Side-chain swaps in a minibinder for an FMN-binding domain protein

The target is an FMN-binding domain-containing protein from Gammaproteobacteria.

Target sequence: MKKILLISLIIIFSNSTFAEEIYLEPEEFINQTFPSGAPEEDFFVLEDNEMDEVYDLIGDTYHTPLISFWEKEGKVAYILEMIGKHEFITAGYVVKNNEVVDAKILVYREKYGWEVRFDSFLKQIRGQKLNGSKLTKGIYNISGATMSVDSMRELTKLSLFLYKKVIK

Starting minibinder sequence: ESDEDVFEEFLEAVRAMLASRESGSFSPEDMADEMENVAEKAEKIKDPARRAFAARLLRFLRRYLAQLARRRRRRRR

Every structure and effect described here comes from a structure prediction model, and no binding has been measured.

The first candidate makes the swap Arg56→Glu in helix 3 of the binder. In the parent sequence, meaning the best design so far, Arg56 forms a salt bridge with the target's Glu81 and lies near the target's Arg109, a like charge. Predicted affinity falls sharply, and the model finds no reliable placement for the binder. Reversing the charge probably turns attraction to Glu81 into repulsion, which any new attraction to Arg109 cannot offset.

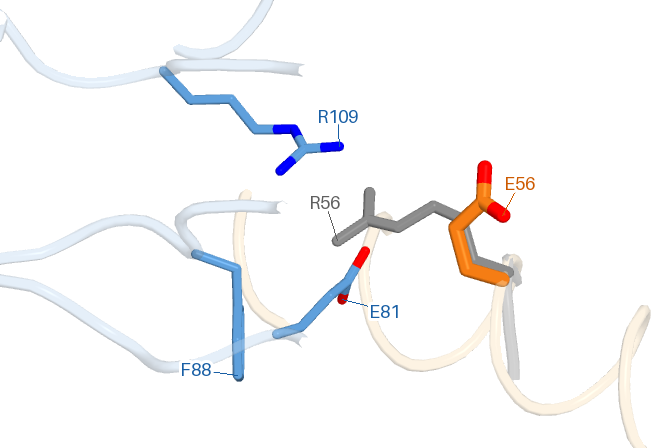
Arg56→Glu laid onto the parent's pose near Glu81, Phe88 and Arg109, with the old side chain gray, the new one orange and target residues blue. These views use one predicted model apiece and draw its polar contacts as dashes; only those that persist from model to model count as bonds in the text.

Next comes Phe60→Asp, one turn along the same helix. The binder's Phe60 rests against Phe43, Leu66, Ile67 and Ser68, all in target strands. This candidate is far less likely to bind, by the model, and its position on the target is uncertain. Aspartate is short and charged, so a plausible cost is stripping water from a carboxylate on a largely nonpolar surface.

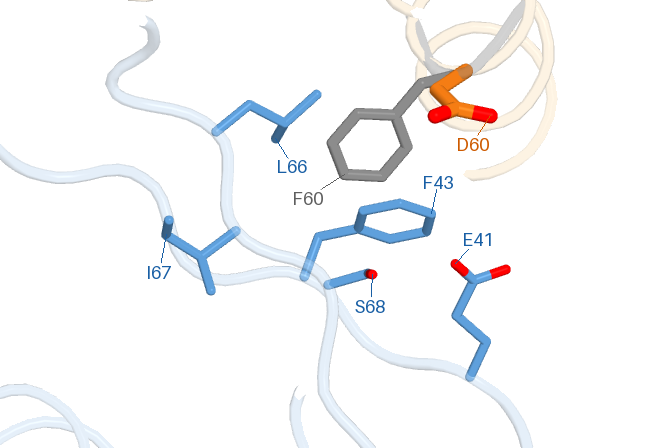
Phe60→Asp laid onto the parent's pose, with target residues Glu41, Phe43, Leu66, Ile67 and Ser68.

Arg56→Gln puts a neutral amide in place of the binder arginine that pairs with the target's Glu81 and neighbors Arg109. The design is predicted to bind much more weakly, with no dependable docking. Glutamine brings no repulsion, so the two swaps at this position together suggest that losing the long, positive partner for Glu81 is damaging in itself.

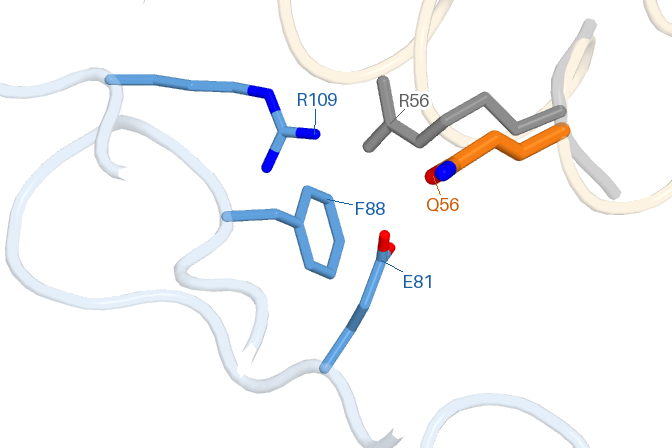
Arg56→Gln laid onto the parent's pose, with target residues Glu81, Phe88 and Arg109.

Tyr64→Phe removes a hydroxyl from a helix 3 ring that lies against the target's Phe43, Val45 and Leu66. The swap is expected to reduce affinity greatly, and the model cannot settle on a bound arrangement. The contacts do not explain this, since phenylalanine should suit the same nonpolar neighbors.

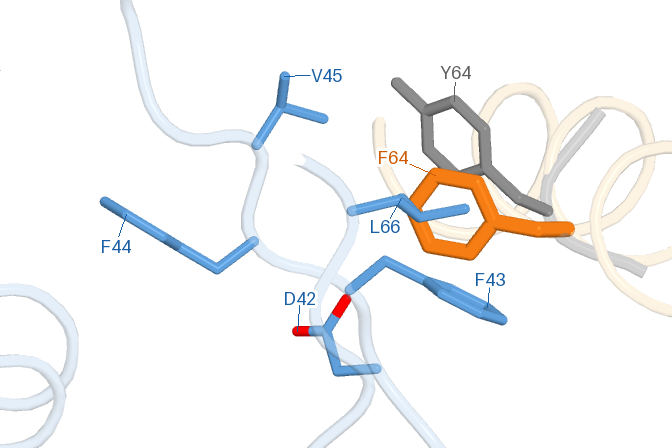
Tyr64→Phe laid onto the parent's pose, with target residues Asp42, Phe43, Phe44, Val45 and Leu66.

With Phe53→Asn, attention moves toward the start of helix 3, where the binder's ring touches the target's His63, Glu81 and Phe88. Predicted affinity drops steeply, leaving no trustworthy picture of the complex. Asparagine probably lacks the reach and broad, flat surface needed to span these residues.

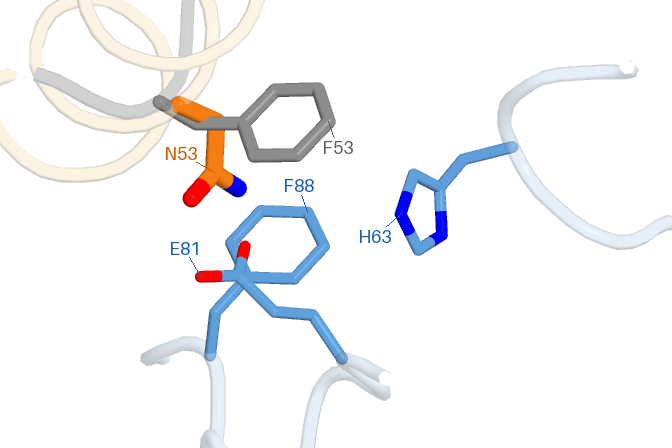
Phe53→Asn laid onto the parent's pose, with target residues His63, Glu81 and Phe88.

Leu57→Ile changes the shape of a helix 3 side chain that contacts Thr64 in a target loop. The candidate is predicted to bind far worse, and the model is unsure where it sits. Isoleucine branches next to the backbone and is somewhat less comfortable in a helix, which may contribute, though the modest contact at stake hardly explains so large an effect.

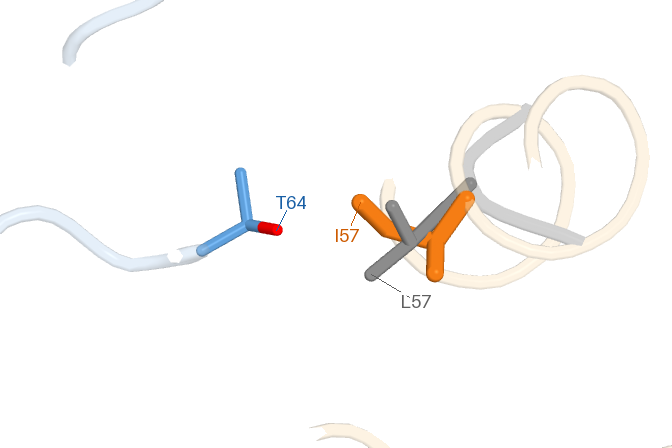
Leu57→Ile laid onto the parent's pose, with the target's Thr64.

Farther along helix 3, Arg71→Met replaces the binder's salt-bridge partner for the target's Asp42. By the model, this design is less likely to bind, although the setback is smaller than the earlier ones. No clear docking emerges. Methionine is long and flexible but uncharged, so the lost ion pair is the likely cause.

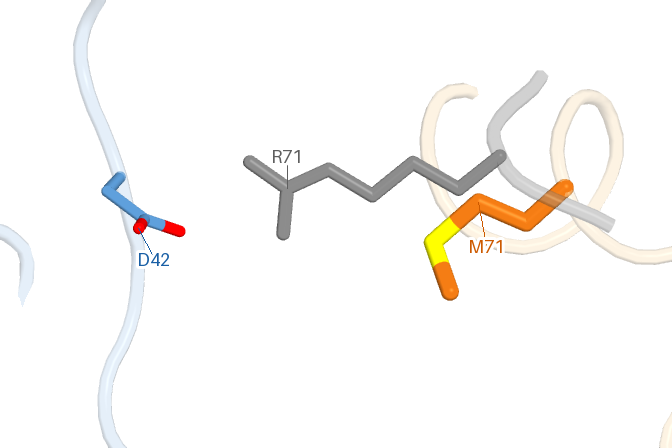
Arg71→Met laid onto the parent's pose, with the target's Asp42.

The swap Arg63→Tyr concerns another helix 3 arginine, this one paired with Glu41 in a target loop. Here the binder is predicted to bind much more weakly, again without a well-defined placement. A neutral, rigid ring presumably cannot stand in for a flexible positive charge beside this glutamate. The starting sequence is still the parent.

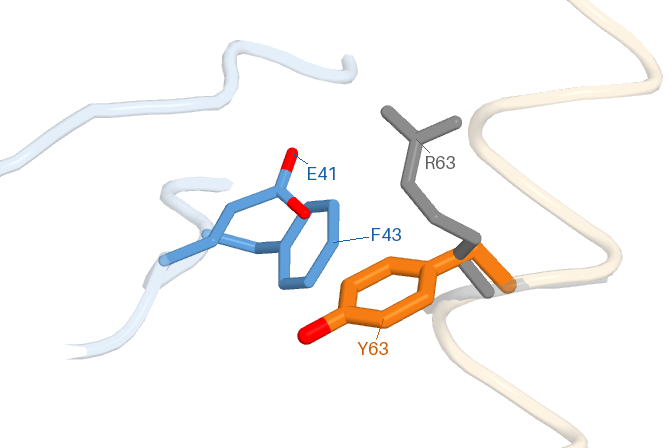
Arg63→Tyr laid onto the parent's pose, with target residues Glu41 and Phe43.

Phe53→Tyr adds a hydroxyl to the binder ring that meets the target's His63, Glu81 and Phe88. Predicted affinity rises, and this candidate becomes the parent sequence. Tyr53 keeps those neighbors, reaches the target's Ile83 and forms a hydrogen bond with His63. The binder's Pro48 and Ala52 also come to rest on the target's Phe18. Set beside the asparagine result, this suggests that the site welcomes a polar group when it comes on a large ring that preserves the packing.

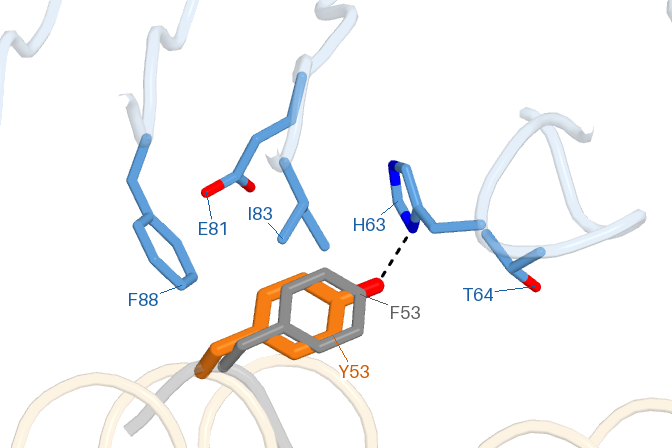
Phe53→Tyr, with target residues His63, Thr64, Glu81, Ile83 and Phe88.

On this new parent, Leu57→Lys puts a positive charge where leucine touches the target's Thr64. The change is expected to reduce affinity, so leucine stays. Lys57 does form a salt bridge with the target's Glu81, and the binder's Ala49 meets Arg109 while Arg56 is no longer close to that like charge. However, the Thr64 contact goes, as do those of Pro48 and Ala52 with the target's Phe18. The lost packing may outweigh a second positive partner for a glutamate that already has one.

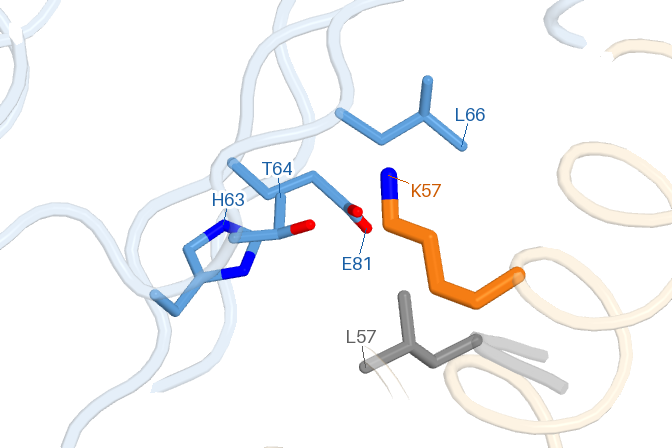
Leu57→Lys, with target residues His63, Thr64, Leu66 and Glu81.

Phe60→Gln exchanges the binder ring lying across the target's Phe43, Leu66, Ile67 and Ser68 for a neutral amide. The design is predicted to bind more tightly, and it becomes the parent sequence, carrying both Tyr53 and Gln60. The glutamine still touches Leu66 and makes hydrogen bonds to that residue's backbone and to Ser68. Elsewhere, the binder's Arg15 gains a hydrogen bond to the backbone of the target's His63, and Leu61 gains contact with Leu66, while Leu57 leaves Thr64.

This part of the target evidently offers polar partners that a phenyl ring cannot use. Glutamine is longer than aspartate and can donate hydrogen bonds as well as accept them, which may explain their opposite results, although aspartate was tried without Tyr53.

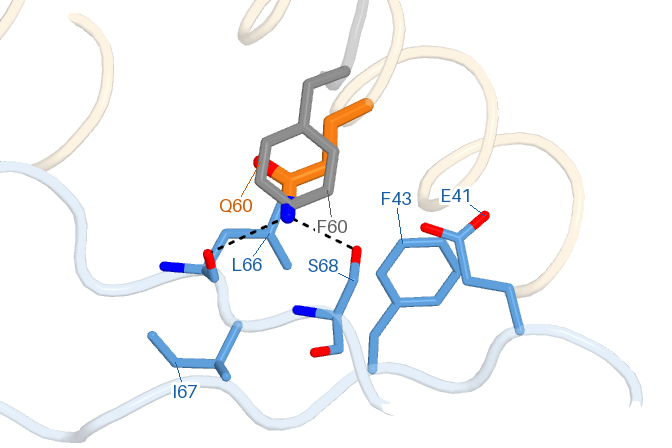
Phe60→Gln, with target residues Glu41, Phe43, Leu66, Ile67 and Ser68.

Pro48→Glu alters the early part of helix 3, where the binder's proline leans on Phe18 in a target loop. Predicted affinity is essentially unchanged, and the parent is kept. Glu48 makes no lasting contact with the target, which suggests that the proline's contact with Phe18 contributes little.

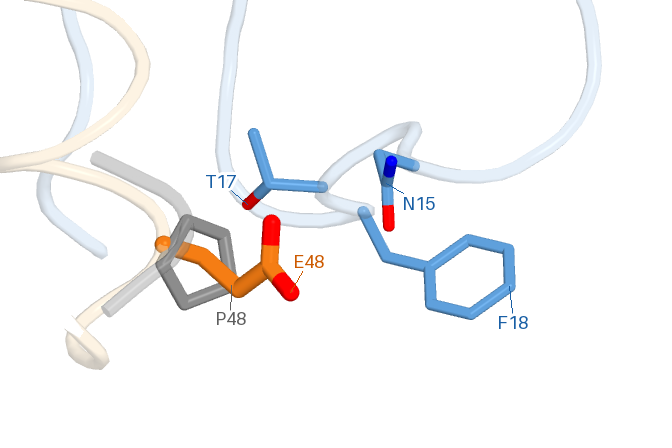
Pro48→Glu, with target residues Asn15, Thr17 and Phe18.

In helix 1 of the binder, Arg15→Ile replaces a side chain that lies against the target's Pro65 and hydrogen bonds to the His63 backbone. The candidate is about as likely to bind as its parent, by the model, and is not carried forward. Ile15 keeps the Pro65 contact without the hydrogen bond. The binder shifts on the target, and its Phe7 loses touch with Ile83. Nonpolar contact with the proline, which either side chain can supply, appears to be enough here.

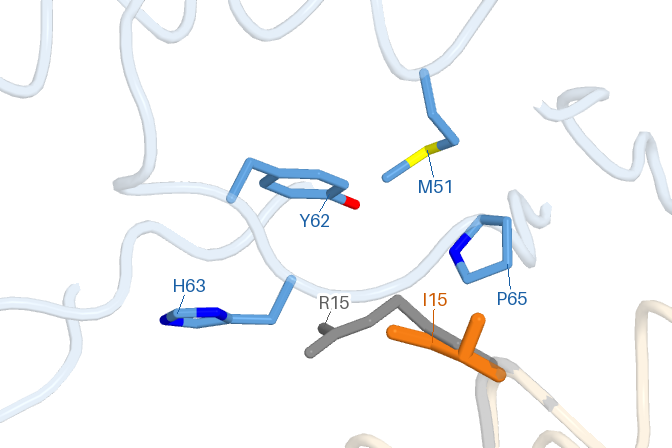
Arg15→Ile, with target residues Met51, Tyr62, His63 and Pro65.

Glu22→Asp shortens an acidic helix 1 side chain that sits close to the target's equally negative Glu47. The design is predicted to bind neither better nor worse, so Glu22 remains. Asp22 has no steady partner on the target, while the binder's Arg15 trades its bond to the His63 backbone for a salt bridge with the target's Asp48. Either the repulsion is mild or these changes roughly cancel.

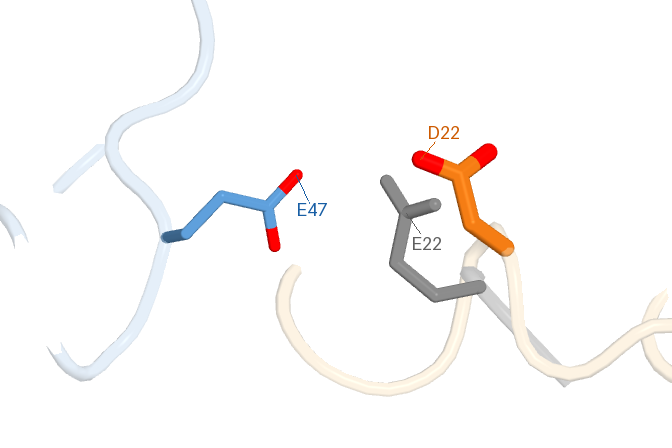
Glu22→Asp, with the target's Glu47.

Tyr64→Phe now returns on the parent carrying Tyr53 and Gln60, where the binder's tyrosine still covers the target's Phe43, Val45 and Leu66. This time predicted affinity holds level, and the parent stands. Phe64 retains the same contacts, so the hydroxyl seems dispensable in this setting. Perhaps the improved interface absorbs a disturbance that the starting one cannot. A swap's result can depend on the sequence around it.

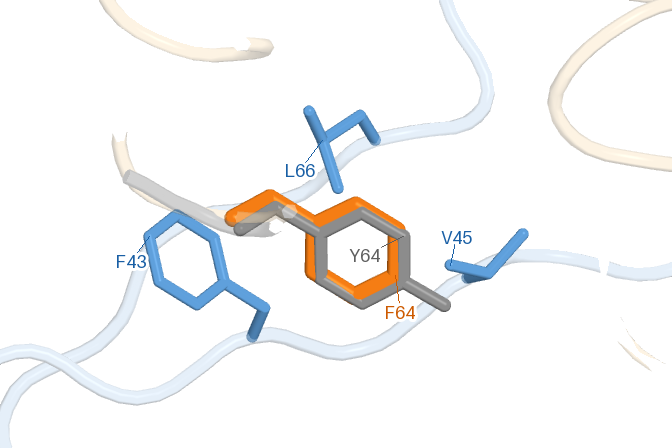
Tyr64→Phe, with target residues Phe43, Val45 and Leu66.

The best design overall carries Phe53→Tyr and Phe60→Gln. It is predicted to bind far better than the starting sequence, and the model places it on the target with confidence.

Final minibinder sequence: ESDEDVFEEFLEAVRAMLASRESGSFSPEDMADEMENVAEKAEKIKDPARRAYAARLLRQLRRYLAQLARRRRRRRR

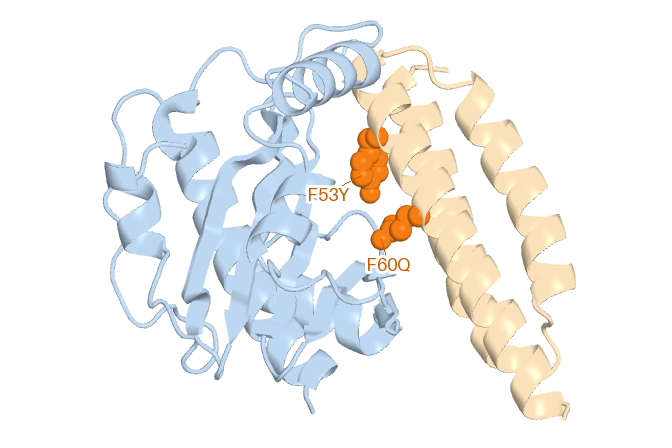
The whole final complex, with the target pale blue, the binder pale orange and the side chains that differ from the start as orange spheres.

The predictions favor a binder whose helix 3 carries the interface, with arginines at 56, 63 and 71 facing the target's Glu81, Glu41 and Asp42. At binder position 53 they favor a large aromatic, preferably tyrosine. In the final model it lies against the target's Glu81 and Ile83, while its earlier hydrogen bond to His63 is not seen and so remains uncertain. Position 60 does best with glutamine, which bonds to the target's Ser68 and Leu66 backbone. Position 64 keeps an aromatic ring over the target's Phe43, Val45 and Leu66, with tyrosine the safer choice, and leucine is preferred to both alternatives tried at 57. Binder positions 15, 22 and 48 tolerate the swaps tried without any expected gain.

The predictions argue against removing or reversing the charge of those arginines, putting a small polar residue at 53 or aspartate at 60, and adding a salt bridge at the expense of existing packing.